# Editing a minibinder against a cyanobacterial ASCH domain

The target is an ASCH domain-containing protein from Cyanobacteriota: MMALSLHQPWATLIAQGRKRFETRSWRTGHRGELLICAAKKRPSNVQLEFFGLSREDCPLGVAVATVDLVDCSPMTDELIRQQSDEELEAGNWRSGRYAWKLENVNLFR

The starting binder has 70 residues: MKFTEEDIDTIVKIMNYLQDEYGSAPQTVDMDGDTVDVVIPVYRDGDEDPDNVVGFIEFTYKVDDILALQ

Modelled complex:
């Protein structure tokens, strides 16, 4: 059972289906179920304002969702150009990094 | 495969313990039966800035052992 820890607001954006790619400098061979956990660091007011989130939307130190990790691809200029402004702001998109595609978001009760 | 509520609770306890102990959240926690593999980022000057990651530390724990540390 694999869990991934993210700072807020990234964990909440995944749980809302707004962030569909996790961006990392390394690839992963993991596929399937992934538990998304929020770390304890508070998001900035600038981040909250940009994404239209309240602090109450961004719980800390908890699991927020499960997803399926369905693909891990190198970031090409073509892939980056396909992304919305919101997706680009929710990750670090540049050549030489990897996009981990997330699908099938499941919230807890 | 769905996570059970018990498995989720266990993972969250481990993550929160490690974050408190090491001053930064683990990147990944991989629980497989009675063992857990942990990857913890190392930051330049101890700041939790993703651009300041200079390396990773990897540990393997027995689940019961790490829970007993709480």
């Amino acid at each position: 059972m694999m869990a991934l820890s993210l700072h807020q607001p990234w964990a909440t954006l995944i749980a809302q289906g707004r962030k569909r790619f996790e961006t990392r400098s390394w690839r992963t061979g993991h596929r399937g179920e992934l538990l998304i956990c929020a770390a304890k660091k508070r998001p900035s007011n600038v981040q909250l304002e940009f994404f239209g989130l309240s602090r109450e939307d961004c719980p800390l130190g908890v699991a927020v969702a499960t997803v399926d990790l369905v693909d891990c691809s190198p970031m090409t200029d073509e892939l980056i150009r396909q992304q919305s402004d919101e997706e680009l702001e929710a990750g670090n998109w540049r050549s030489g990094r990897y996009a981990w595609k997330l699908e099938n978001v499941n919230l807890f009760r | 495969m769905k996570f059970t509520e018990e498995d989720i609770d266990t993972i969250v306890k481990i993550m929160n313990y490690l974050q408190d102990e090491y001053g930064s959240a683990p990147q990944t926690v991989d629980m497989d039966g009675d063992t857990v593999d942990v990857v913890i980022p190392v930051y330049r000057d101890g700041d939790e800035d993703p651009d300041n990651v200079v390396g990773f530390i990897e540990f393997t724990y027995k689940v019961d052992d790490i829970l007993a540390l709480q």

The site combines an exposed strand edge with a largely hydrophobic patch. The binder's first strand pairs with target M1, A3 and S5, while its first helix lies across target L35, C37, V62 and A63 and reaches target K40. Off to one side, binder F56 meets target W26.

All structures and outcomes here are computed, not measured. Residues belong to the binder unless marked as the target's, and the parent sequence is the best design so far.

## Trial 1

With V12->A and V29->I, the binder is predicted to hold the target about as tightly, so the parent sequence stays. Alanine gives up most of valine's packing against target V62 and A63, while I29 keeps the backbone pairing with target A3. New contacts nearby, including a hydrogen bond from the P26 backbone to target S5, may compensate.

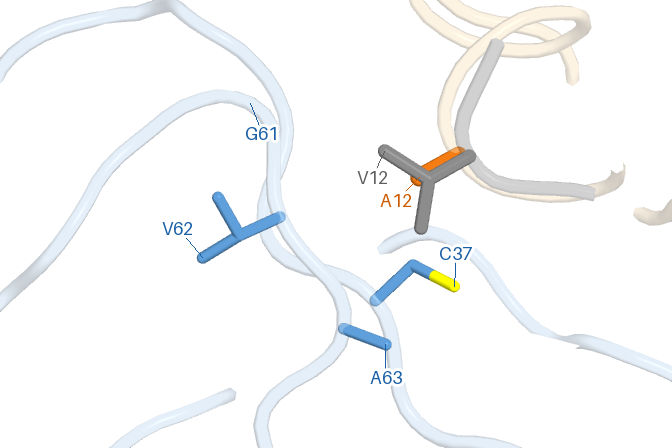
V12->A, with the old side chain gray, the new one orange, and target C37, G61, V62 and A63 blue. Only one of the repeated predictions is pictured each time, with dashes for its possible hydrogen bonds; the description keeps to bonds found in a majority of the models.

## Trial 2

Following I8->F and V29->M, the target is expected to be bound about as well as by the parent sequence, which stands. F8 retains target L35 and F108 and also reaches target M1 and T66, while M29 adds packing on target A3. The extra contact brings no evident net benefit.

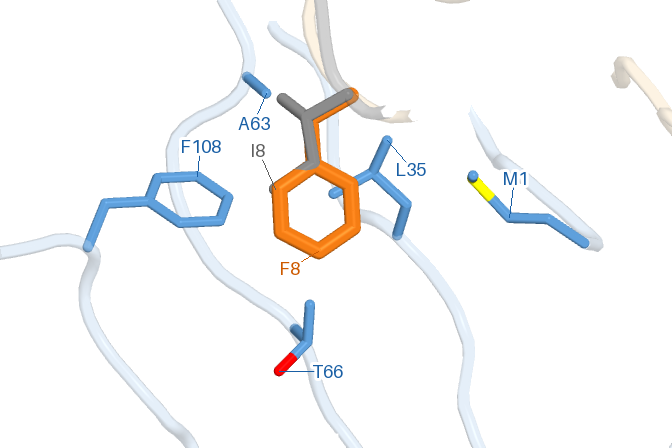
I8->F among target M1, L35, T66 and F108.

## Trial 3

Predicted binding under Q19->E and Q27->M is improved, and both edits are carried forward. E19 keeps glutamine's hydrogen bond to the backbone of target K40, and its charge may suit this lysine-bearing loop. M27 trades a hydrogen bond to target R24 for packing against it, still touching target W26. D51 also gains a salt bridge to target R97. Either edit could be responsible.

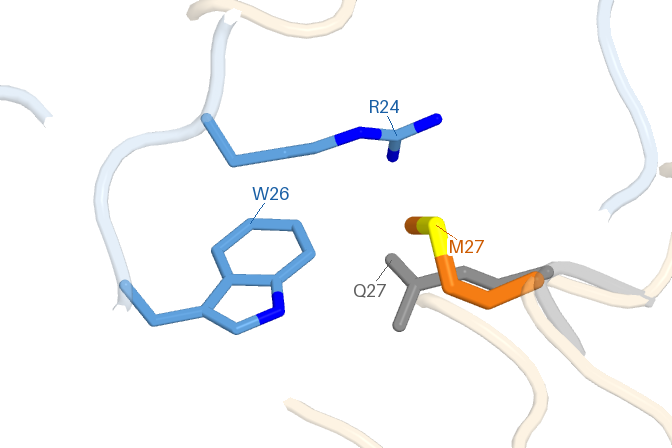
Q27->M beside target R24 and W26.

## Trial 4

The M15->H, P26->Y variant is predicted to be a far weaker binder than the parent sequence. M15 normally projects from the helix onto target A3, L4, S5 and C37, whereas P26 only grazes target S5. Burying a polar histidine could be costly, but the variant cannot be placed reliably on the target, so that remains a guess.

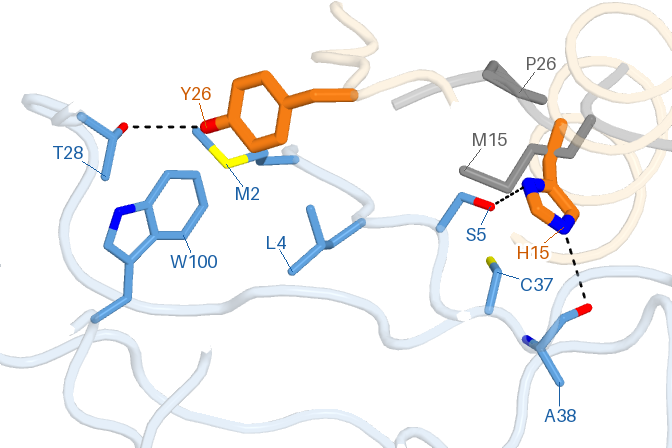
M15->H and P26->Y, with target L4, S5, C37 and A38.

## Trial 5

Carrying T28->I and V36->L, the binder is computed to be weaker than the parent sequence. The strand pairing shifts: I28 takes over target A3 from V29, and P26 takes over target S5 from M27. This altered register may fit less well, since M15 also loses target C37. Position 36 makes no lasting target contact either way.

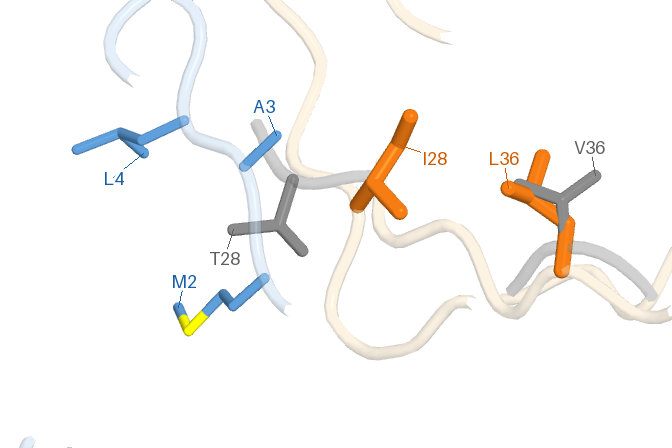
T28->I and V36->L, with target M2, A3 and L4.

## Trial 6

The thing to know about M27->V with D30->L is that the pair weakens the modelled interaction. Valine keeps the backbone pairing with target S5 but no longer reaches target R24 or W26. Leucine lies against target M1 and M2 but cannot make aspartate's hydrogen bond to the target M1 backbone. Both losses could contribute.

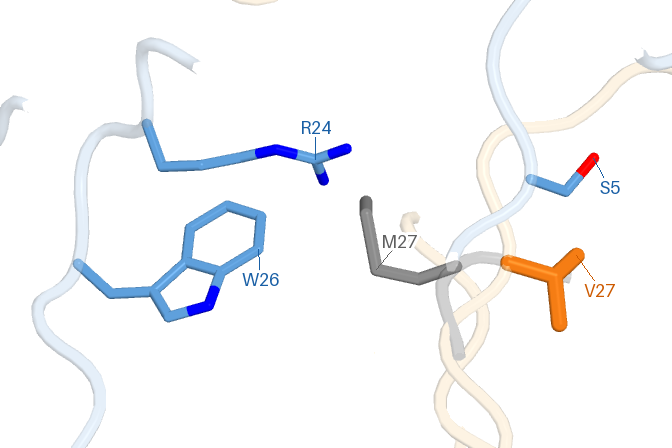
M27->V near target S5, R24 and W26.

## Trial 7

With P26->N and M27->S, the modelled binder appears to bind about as tightly, and neither edit is kept. Unlike proline, asparagine has a backbone NH, and the N26 main chain pairs with target S5 and bonds to target R24. Serine loses methionine's packing against target R24 and W26, so a gain and a loss may be cancelling.

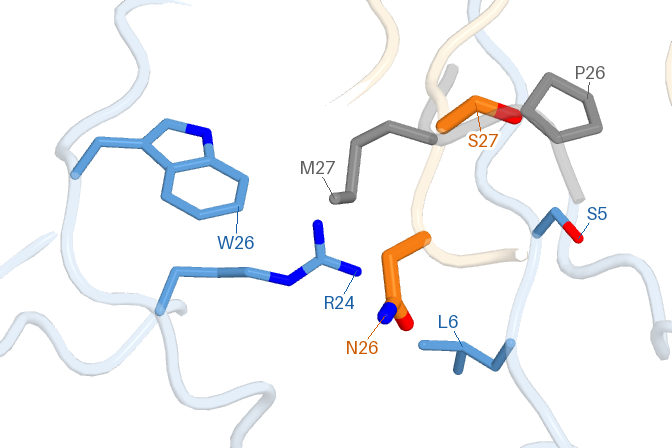
M27->S and P26->N near target S5, R24 and W26.

## Trial 8

Following P26->N and P50->D, the target is expected to be bound better, and both edits enter the parent sequence. N26 again makes its backbone bonds to target S5 and R24, this time with M27 retained, and A25 settles against target H7. Extended strand pairing is the natural explanation, although D50, which has no persistent target contact, could help indirectly.

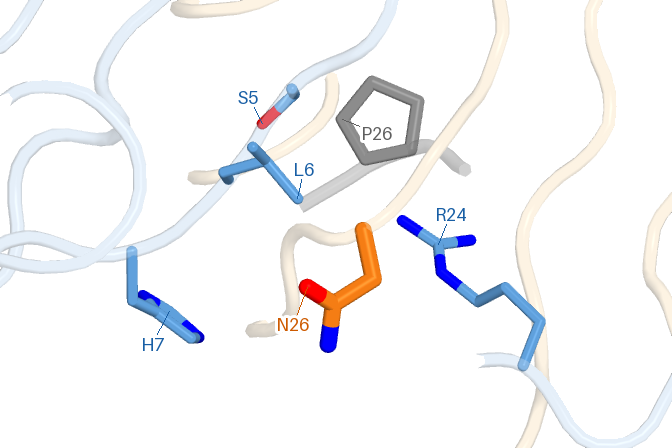
P26->N near target S5, H7 and R24, with the old binder superposed on the new pose.

## Trial 9

Predicted binding under M31->Y and D51->F is roughly preserved, leaving the parent sequence unchanged. Y31 maintains the backbone pairing with target M1. F51 exchanges salt bridges to target R94 and R97 for packing on target N92, and F3 loses contacts too. Those loop salt bridges seem dispensable, at least in this combination.

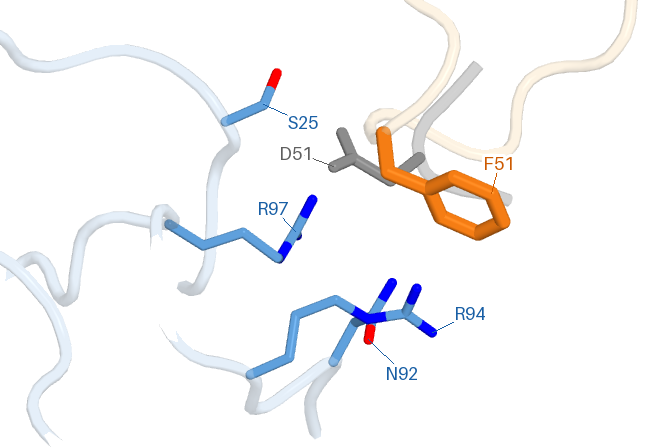
D51->F near target N92, R94 and R97.

## Trial 10

The K2->R variant is much like the parent sequence in predicted binding and is not kept. Lysine only brushes target E33, and arginine finds no stable partner, suggesting that this terminal side chain contributes little.

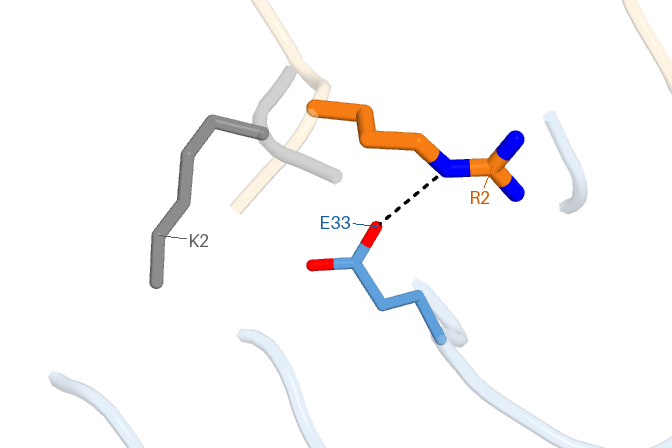
K2->R near target E33.

## Trial 11

Carrying A25->V and F56->Y, the binder is predicted to be far weaker than the parent sequence. V25 keeps target H7 and adds target A39, while Y56 still meets target W26, although V53 loses its hold there. Crowding just ahead of the paired strand is possible, but these modest contact changes do not explain so large a drop.

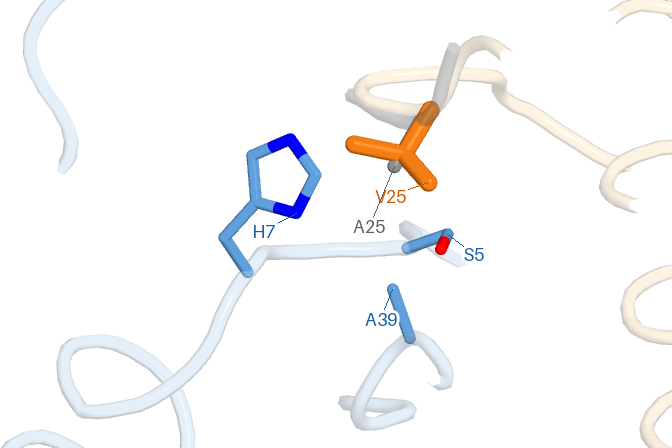
A25->V beside target S5, H7 and A39.

## Trial 12

The thing to know about T10->V is that it strengthens the predicted interaction, so it is carried forward. Neither residue at this helix position makes steady contact with the target. Elsewhere, E19 gains a hydrogen bond to the target K41 backbone and N26 another to target S5, while some other contacts lapse. The benefit is presumably indirect, perhaps through the helix's packing within the binder.

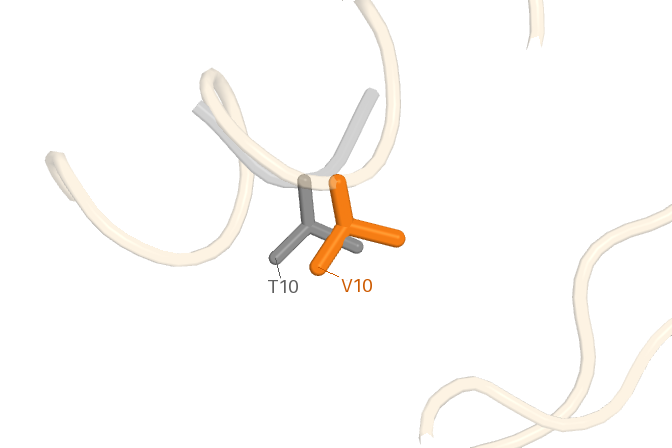
T10->V, with no target residue close enough to draw.

## Trial 13

With E19->V and F56->M, the binder is predicted to bind far less tightly. Valine cannot replace glutamate's hydrogen bonds to the backbone of target K40 and K41, and it loses touch with that loop. N26 also loses its pairing with target S5. Since M56 still contacts target W26, the lost loop anchor is the likelier cause, though it is not isolated.

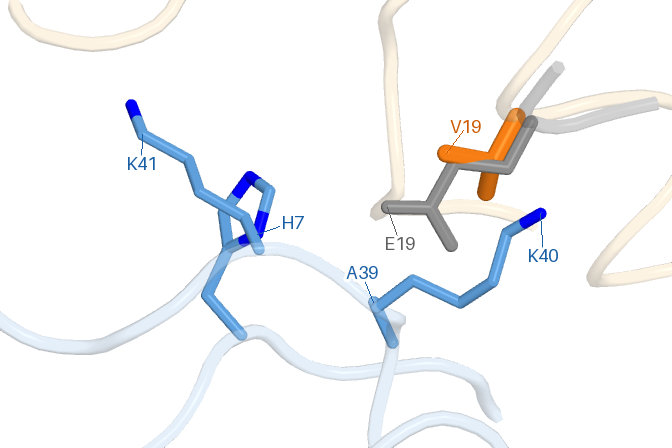
E19->V near target A39, K40 and K41.

## Trial 14

Following M27->W and E48->L, the target is expected to be bound far worse than by the parent sequence. W27 remains paired with target S5 and packs against it, while L48, in a loop, forfeits glutamate's hydrogen bond and most of its packing with target H7. That loss, or tryptophan's bulk, may outweigh new salt bridges from D50 and D51.

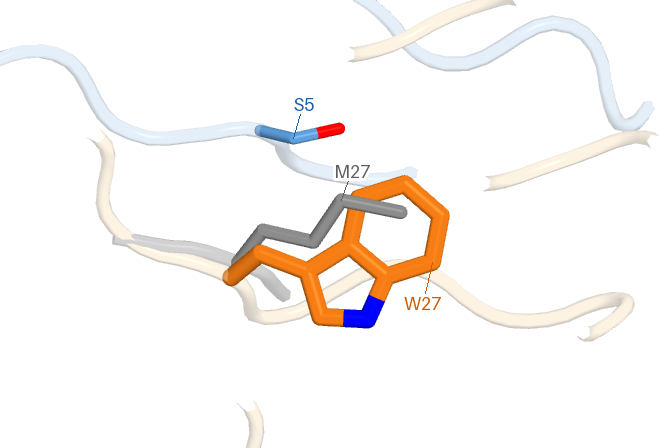
M27->W beside target S5.

## Trial 15

Modelled binding under I11->W and F56->V is severely impaired. W11 spreads beyond target A3 and L35 to target M1 and M2, but may wedge the helix out of position, as I8 loses target L35 and E19 its bond to target K41. The short V56 meanwhile lets go of target W26.

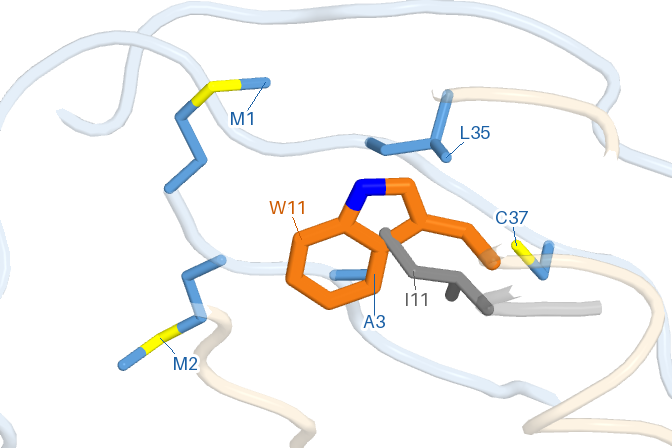
I11->W among target M1, M2, A3 and L35.

## Trial 16

The A25->M, N26->H variant is a weaker predicted binder than the parent sequence. M25 only skims target H7, where alanine sits snugly. H26 hydrogen-bonds to target H7 but abandons the backbone bonds to target S5 and R24. The new contacts, including those from S24 to target K40 and K41, apparently do not make up for the lost pairing.

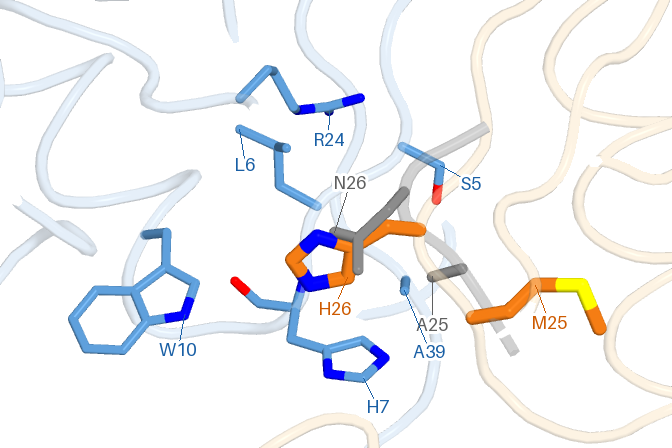
N26->H and A25->M near target S5, L6, H7 and R24.

## Trial 17

Carrying I8->D and F56->L, the binder is expected to be weaker than the parent sequence. D8 keeps target F108 but loses target L35, and a carboxylate is probably costly on this hydrophobic patch. L56 still touches target W26, though losing the aromatic ring may also matter.

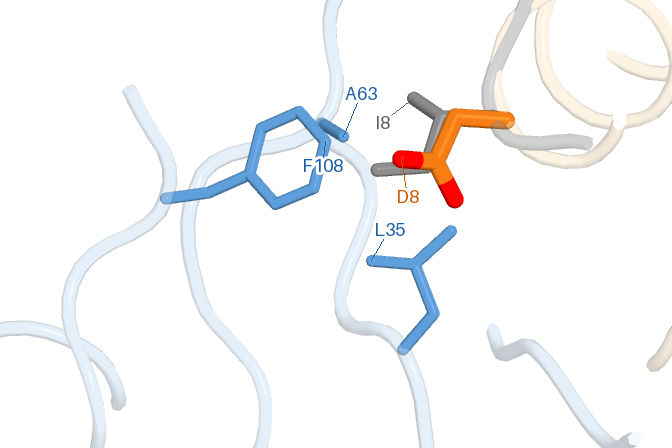
I8->D beside target L35, A63 and F108.

## What this target wants

The best design carries T10->V, Q19->E, P26->N, Q27->M and P50->D, and is predicted to bind far better than the start, with a confidently modelled interface: MKFTEEDIDVIVKIMNYLEDEYGSANMTVDMDGDTVDVVIPVYRDGDEDDDNVVGFIEFTYKVDDILALQ

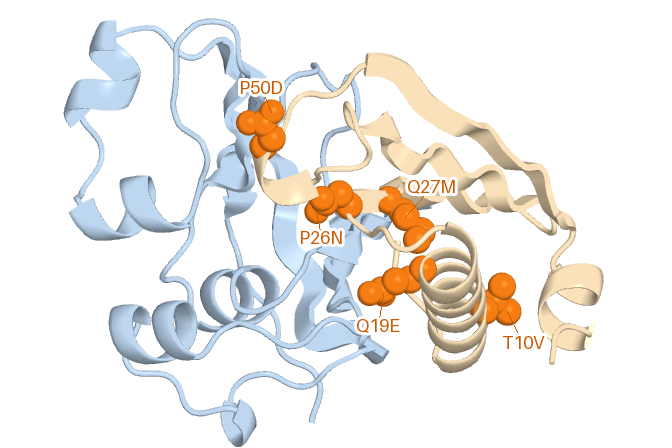
The final complex, with the target pale blue, the binder pale orange and the changed side chains as orange spheres.

The predictions favor a strand held in register along the target's edge, with positions 26 and 27 paired to target S5, 29 to target A3 and 31 to target M1. Asparagine at 26 and methionine at 27 make the best combination tried, while 29 and 31 accept other hydrophobic side chains.

On the helix, they favor hydrophobic residues at 8, 11 and 15, with some latitude at 8 and 12, and valine at the noncontacting position 10. Position 19 seems to need a long polar side chain that reaches the backbone around target K40, with N16 and D20 alongside. At the rim, a small A25 and a polar E48 meet target H7, and F56 rests against target W26.

The predictions argue against polar residues at 8 or 15, tryptophan at 11 or 27, larger residues at 25, hydrophobic residues at 19 or 48, and replacing F56. Each of these warnings comes from paired edits, so the blame on any single position remains an inference.